# An antibody Fv against a bacterial cupin barrel protein

An aspartate on a loop of the target, a bacterial Cupin 2 conserved barrel domain-containing protein, lay among lysine, arginine and tyrosine side chains of the starting antibody Fv. All structures and binding changes here were computed predictions, not laboratory measurements.

Target: MKIYRAKEAILQPREGYQLGILAEVQLSQDVSSVGFFRPQIPPRGKVGGHYHEEVVEFMFFPKKARIRCGSEIFDVAEGDIAVFHPGELHEVMAGDEGISPLVVKLPNNPKDKKAP

Starting Fv: VH: DVQLQESGPSLVKPSQTLSLTCSVTGDSVSGDKWSWIRKFPGNRLEYMGYVRKNGNAVYNPSLKSRISITRDTSKNQYYLDLNSVTTEDTATYYCANYSSEYWGQGTLVTVSA VL: DIVLTQSPATLSVTPGNSVSLSCRASQSVYAALHWYQQKSHESPRLLIKFVFIKESGIPSRFSGSGSGTDFTLSINSVETEDFGMYFCQQSYNLIKTFGGGTKLEIK

Predicted complex (target, then binder):
Amino acid sequence: MKIYRAKEAILQPREGYQLGILAEVQLSQDVSSVGFFRPQIPPRGKVGGHYHEEVVEFMFFPKKARIRCGSEIFDVAEGDIAVFHPGELHEVMAGDEGISPLVVKLPNNPKDKKAP
Amino acid sequence: DVQLQESGPSLVKPSQTLSLTCSVTGDSVSGDKWSWIRKFPGNRLEYMGYVRKNGNAVYNPSLKSRISITRDTSKNQYYLDLNSVTTEDTATYYCANYSSEYWGQGTLVTVSA
Amino acid sequence: DIVLTQSPATLSVTPGNSVSLSCRASQSVYAALHWYQQKSHESPRLLIKFVFIKESGIPSRFSGSGSGTDFTLSINSVETEDFGMYFCQQSYNLIKTFGGGTKLEIK
């Protein structure tokens, strides 16, 4: 698992705007599709732990939350991106306001959601 | 239950093409990705490549100029062709699904004059 | 290529004792590491996928641990049916690689 922190983005000036580079992720999986999801996690709710056998899961956090990967818990802040690789058991835990992260799955394979 | 069975010659002459068939039962060949793996004398395993659900293949770069993996969905089979073999290609050849949960029993192919 | 180095090459054990088999990757494979058993004249058998997940029918005495580059297969109270070759394999890359194996033999 890797967390890309919004506050650590590399800022590059461009004509008329500024580019923030958060991450460049190399993919080693077969990617024939992409899925975009917006889970609605209620206040103090969570998405139960699961892993994927082939899917790489990217998660953008529009507000702070906590995530679990294996036995470890991590704080994430607004704008952070977490990347979950195949085999990594992960869970998302909302704070007092709930959260709707943007989830991107590569490839899009709904059957590739495994319980431990 | 998914079952895989290798078939083909047990003896191939140097410079010829080694051709093997994997027959799949209990699943559709179009519904998964399917691999060829070989085991050399001395217990070294080599992943040779796989065929995708769309029929395109991915090959080990060490074999790329010599290897072809194809399938026939109407026969529920997939195939290995290895060109220009040498005695160094002597191995037990296995078919397996991509997750390697299911394996064939293996077939020993000897490359000898 | 991701190189997997297994140690020891041979492990002699008296039935009833416990053992640990090591697999080290040349770069991080995250959790994409798997363990296989191969007995004489048999096909490889997937024991553990993704470091920790035992396949159906695998005895509870088998367990996996590790992450990134260092991984261990543990066998508690080895039984006579456990003797044979053990391989690790990474699936982080499209072209998977295997370790050189550890031979588990009776002593």

Antibody residues are marked HC (heavy chain) or LC (light chain) and numbered sequentially along each chain. Unmarked residues, such as that aspartate, Asp30, are the target's. Each mutant was built on and compared with the working design, the best up to that point.

## The light chain face and the acidic residues

LC Y30H/F50L replaced a tyrosine that lay against His85 and Glu88 and a phenylalanine that covered Glu53, Pro86 and Gly87. Predicted binding was greatly reduced. The complex could not be modelled reliably, so neither change could be singled out.

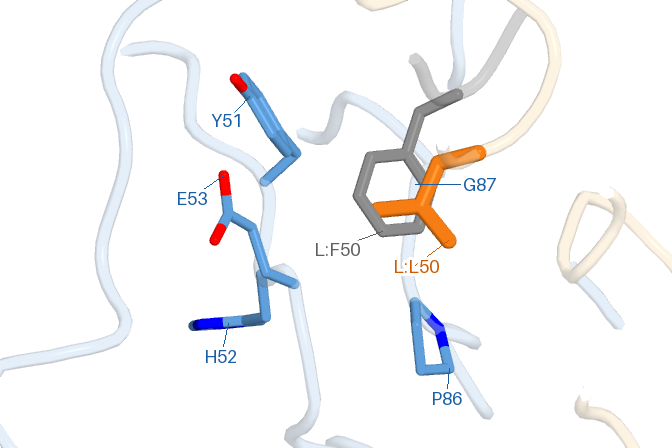
LC F50L near Glu53, Pro86 and Gly87, with the old side chain gray, the new one orange and the target blue. Throughout, dashed lines are the polar contacts of just the one model drawn; a bond that most other predictions lack is treated as absent in the text.

HC Y50I with LC K49W/L94T removed, respectively, a hydrogen bond to Asp30, a salt bridge to Glu53 and a leucine resting on Ser28, Gln29 and Asp30. The set was a large predicted loss for binding. No dependable arrangement emerged, though both acids may have missed their polar partners.

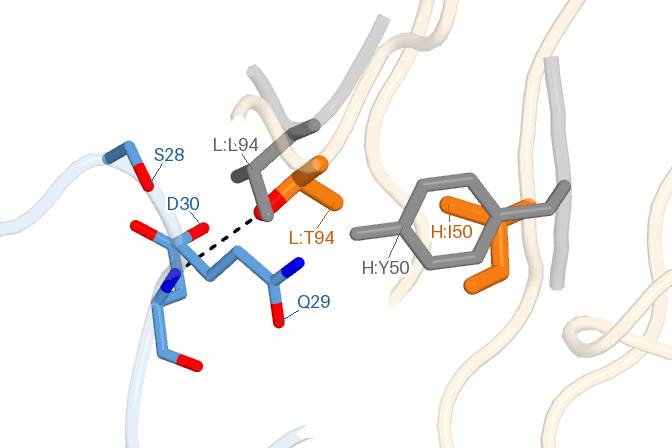
LC L94T and HC Y50I beside Ser28, Gln29 and Asp30.

LC F50P/I53Y changed the ring over Pro86 and Gly87 and an isoleucine touching Tyr51. Modelled affinity fell steeply. The antibody's placement was too uncertain to read contacts from.

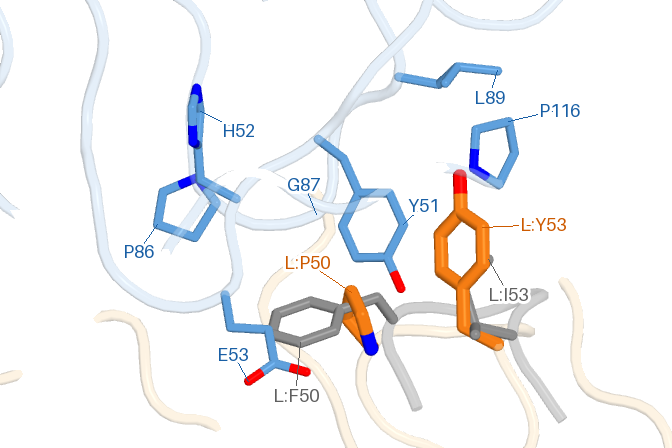
LC F50P/I53Y near Tyr51, Glu53, Pro86 and Gly87.

HC R52Y with LC F50Y exchanged an arginine salt-bridged to Asp30 and added a hydroxyl to that same ring. Predicted binding was much weaker, again without a trustworthy model of the complex.

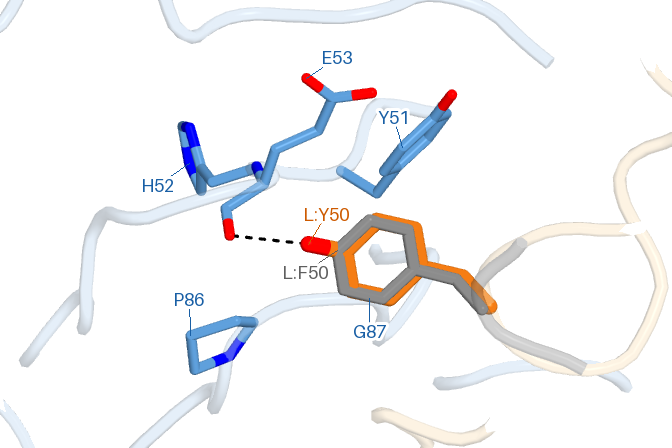
LC F50Y near Glu53, Pro86 and Gly87.

LC F50Y alone isolated the hydroxyl on the ring covering Glu53, Pro86 and Gly87. It was a large computed loss, enough to account for the preceding result. No clear binding arrangement appeared; the spot may have lacked room or a partner for a buried polar group.

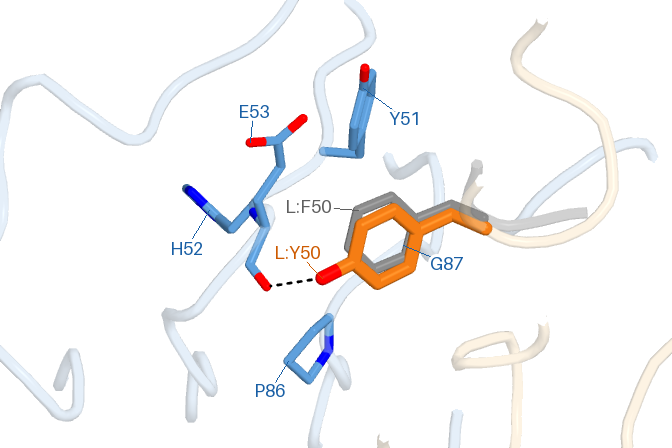
The single change LC F50Y, with Tyr51, His52, Glu53, Pro86 and Gly87.

LC Y30L replaced the aromatic ring lying on His85 and Glu88. Expected affinity dropped. Leucine still met His85 but no longer Glu88, suggesting that the longer, flatter tyrosine covered this surface better.

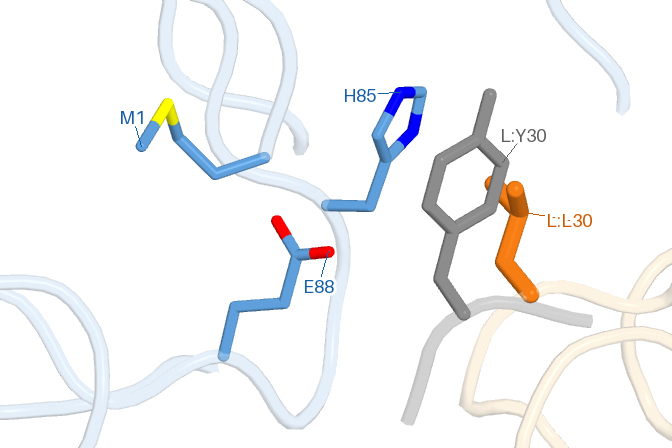
LC Y30L near Met1, His85 and Glu88.

LC K49I changed the framework lysine paired with Glu53. Predicted binding was reduced. Isoleucine only grazed Tyr51 and Glu53, and the missing salt bridge was the likely cost.

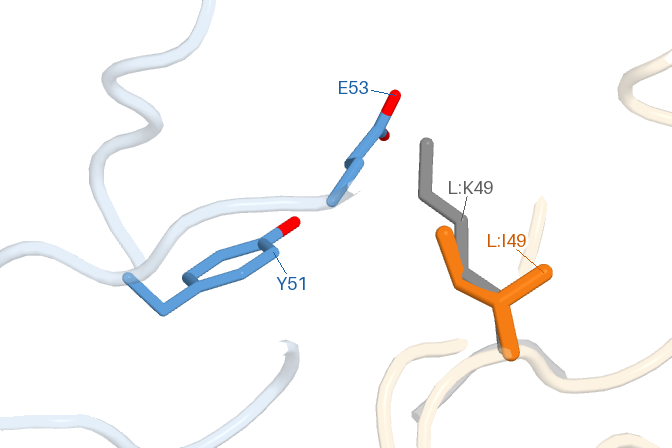
LC K49I beside Tyr51 and Glu53.

LC F50L, now alone, put a branched aliphatic side chain in place of the ring on Glu53, Pro86 and Gly87. This was a large predicted loss. Leucine reached the same residues, so the contacts did not explain it. Together with the tyrosine result, it suggested a need for a flat, wholly nonpolar ring.

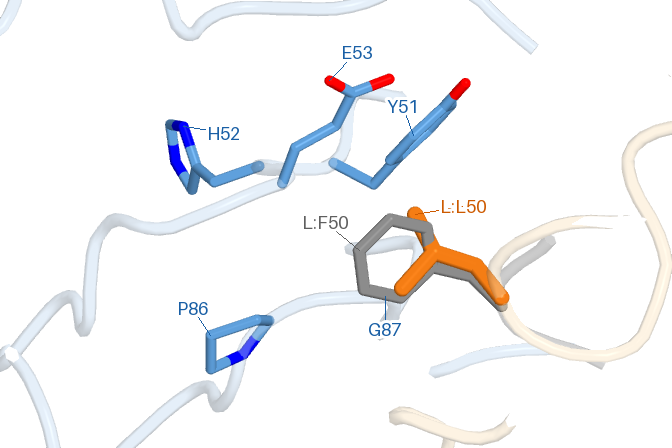
LC F50L against Glu53, Pro86 and Gly87.

## The Ser28 loop, Pro86 and Tyr51

LC A32M/L94R lengthened an alanine that just brushed Pro86 and replaced the leucine on Ser28, Gln29 and Asp30. Modelled affinity climbed, and this became the working design. LC Met32 settled against His85 and Pro86, while LC Arg94 kept contact with Gln29 and Asp30 and made a backbone-to-backbone hydrogen bond with Ser28. LC Asn93 also bonded to Ser28, and LC Tyr92 traded its backbone bond there for packing. Better filling and a positive charge near Asp30 may both have helped, but their shares were not separated.

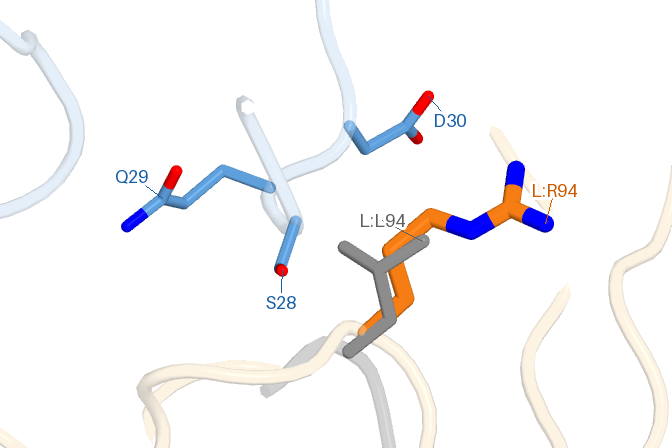
LC L94R beside Ser28, Gln29 and Asp30.

LC I53R replaced the isoleucine touching Tyr51. Predicted binding improved, and the change was carried forward. Arginine also lay against Tyr51, with no new salt bridge. The contacts left the gain unexplained, though a guanidinium group can pair favorably with an aromatic ring.

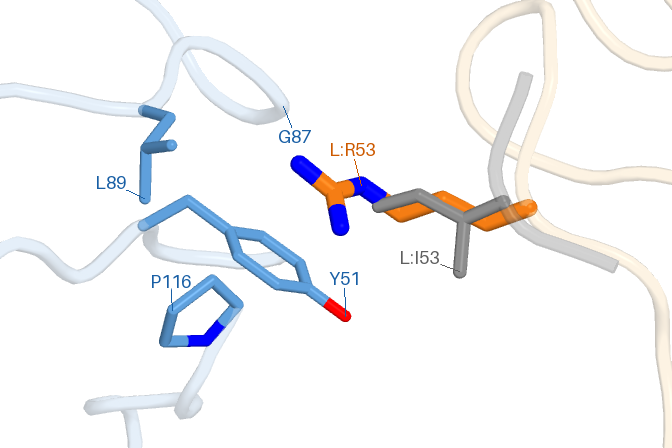
LC I53R with Tyr51, Gly87, Leu89 and Pro116.

## The heavy chain loops

HC R52T shortened the arginine salt-bridged to Asp30. It was roughly binding-neutral in the prediction and was not kept. Threonine hardly reached Asp30, but LC Arg94 formed a salt bridge there, probably compensating. LC Tyr92 regained its backbone bond to Ser28 as LC Asn93 lost its own bond, and LC Met32 drew away from Gln29.

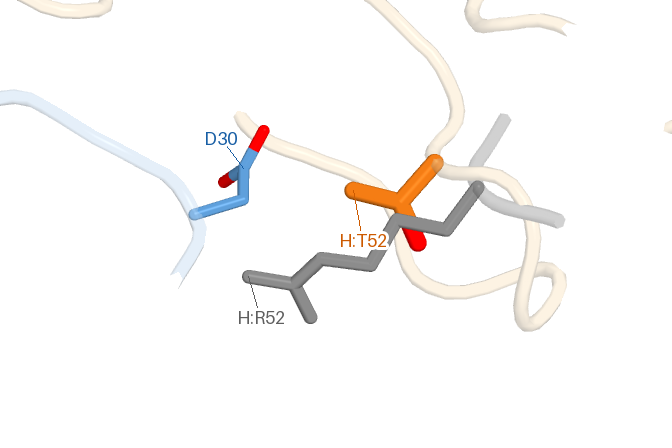
HC R52T near Asp30.

HC S30A altered a serine with no lasting target contact. Expected affinity was essentially preserved, and the working design stood. Alanine made no steady contact either, which fitted a position outside the interface.

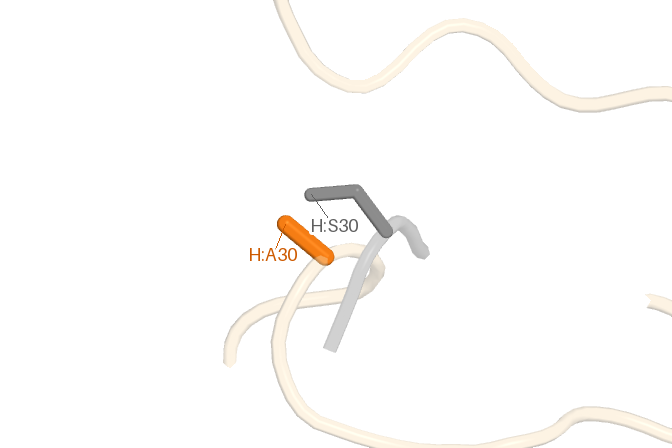
HC S30A, with no target residue close enough to draw.

HC S28D/R52K/S99K changed the arginine paired with Asp30 and two serines that had no steady hold on the target. Predicted binding improved, making this the working design. HC Lys99 formed a salt bridge with Glu53, HC Lys52 only skimmed Asp30, and HC Asp28 stayed clear. As in the threonine mutant, LC Arg94 paired with Asp30 and LC Tyr92 displaced LC Asn93 as the bonding partner of Ser28. The new bridge to Glu53 was the likeliest benefit, although no mutant isolated it.

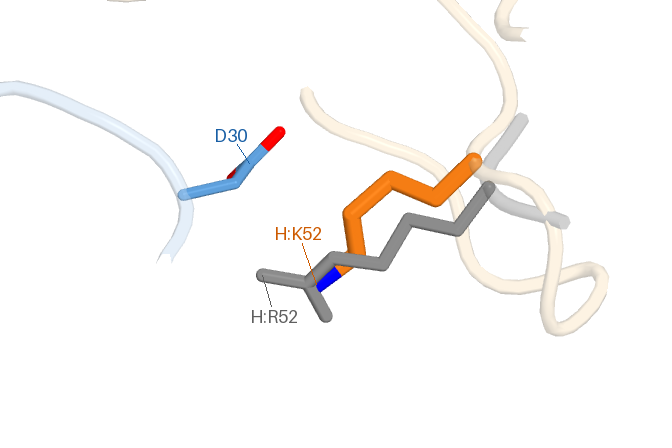
HC R52K near Asp30.

## The light chain loops and the His85 edge

LC F52Y added a hydroxyl to a ring with no persistent target contact. It was computed to be about neutral for binding and was not adopted. The tyrosine also stayed off the target, probably why the swap was tolerated here and not at LC position 50.

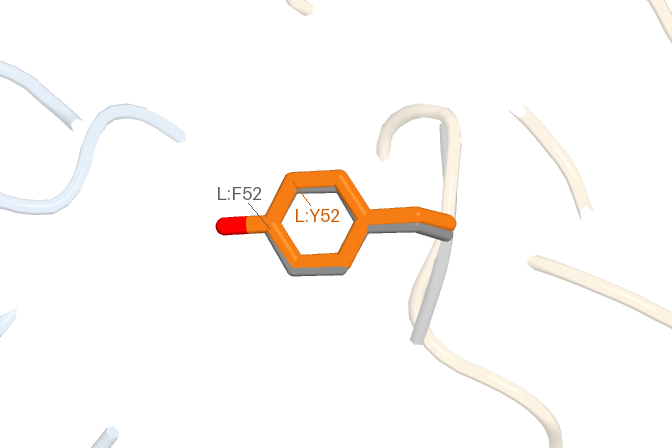
LC F52Y, with no target residue near enough to show.

HC Y98K with LC Y30L replaced one tyrosine that grazed Gln29 and another resting on His85. Modelled affinity declined. HC Lys98 only brushed Gln29 and Asp30, forming no salt bridge. LC Leu30 kept His85, but LC Ala31 lost Gly87. Since LC Y30L had been unfavorable alone, it may have explained the decline.

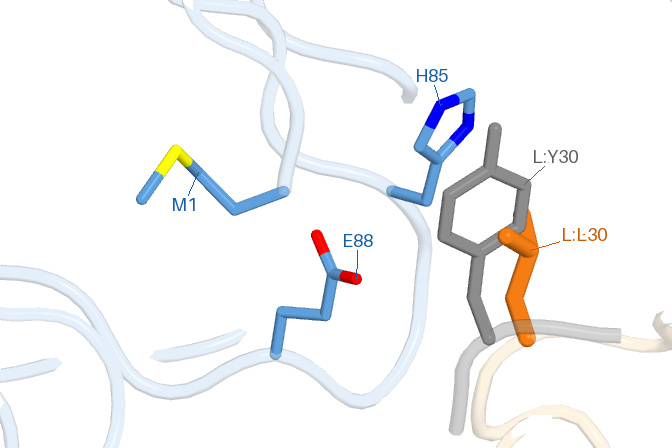
LC Y30L beside Met1, His85 and Glu88.

LC Y30R/K49S changed the tyrosine on His85 and the lysine bridged to Glu53. Predicted binding was greatly reduced. Arginine packed against and hydrogen-bonded to His85, while serine lost touch with the target. Both positions had been sensitive individually, so the lost ring and the lost salt bridge could each have contributed.

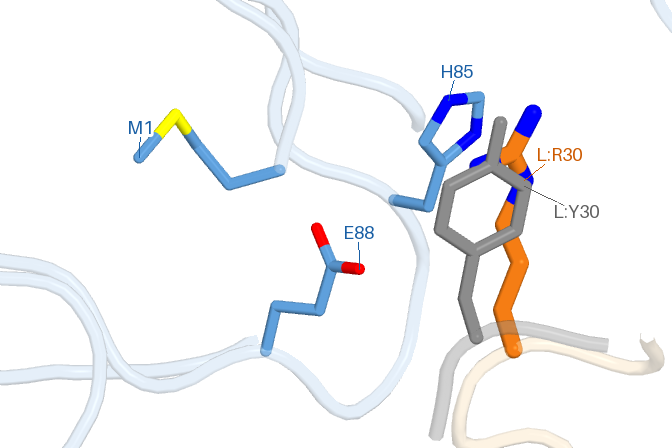
LC Y30R near Met1, His85 and Glu88.

## The assembled interface

The best design carried HC S28D/R52K/S99K and LC A32M/I53R/L94R. Its predicted binding was far better than that of the starting Fv, and its interface was modelled with confidence.

Final Fv: VH: DVQLQESGPSLVKPSQTLSLTCSVTGDDVSGDKWSWIRKFPGNRLEYMGYVKKNGNAVYNPSLKSRISITRDTSKNQYYLDLNSVTTEDTATYYCANYKSEYWGQGTLVTVSA VL: DIVLTQSPATLSVTPGNSVSLSCRASQSVYAMLHWYQQKSHESPRLLIKFVFRKESGIPSRFSGSGSGTDFTLSINSVETEDFGMYFCQQSYNRIKTFGGGTKLEIK

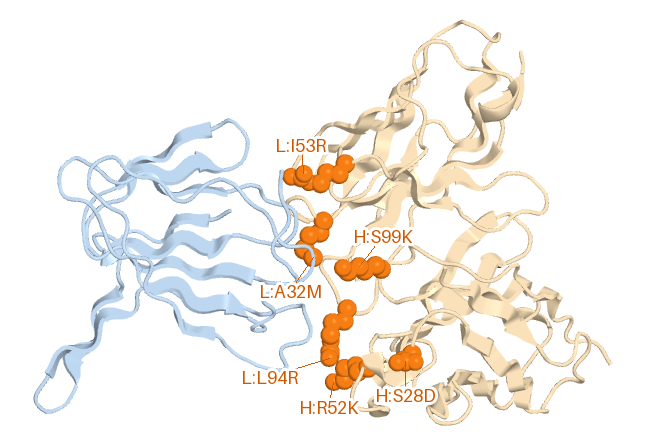
The final complex, with the target pale blue, the antibody pale orange and side chains that differ from the start as orange spheres.

The predictions favored positive side chains placed where they could reach the target's acids: LC Lys49 and HC Lys99 at Glu53, and HC Lys33 and LC Arg94 at Asp30, alongside a hydrogen bond from HC Tyr50. With LC Arg94 present, HC position 52 did not need arginine. Backbone hydrogen bonds from LC Ser91, Tyr92 and Arg94 held Ser28 and Gln29.

Over the stretch from His85 to Gly87, the models favored close packing: phenylalanine at LC 50, tyrosine at LC 30, and LC Ala31 and Met32 alongside. Against Tyr51, they preferred arginine to isoleucine at LC 53. The changes to avoid were any tested replacement of LC Phe50, even tyrosine, loss of the ring at LC 30, and removal of the charge at LC 49. Small changes away from the target offered no predicted benefit on their own.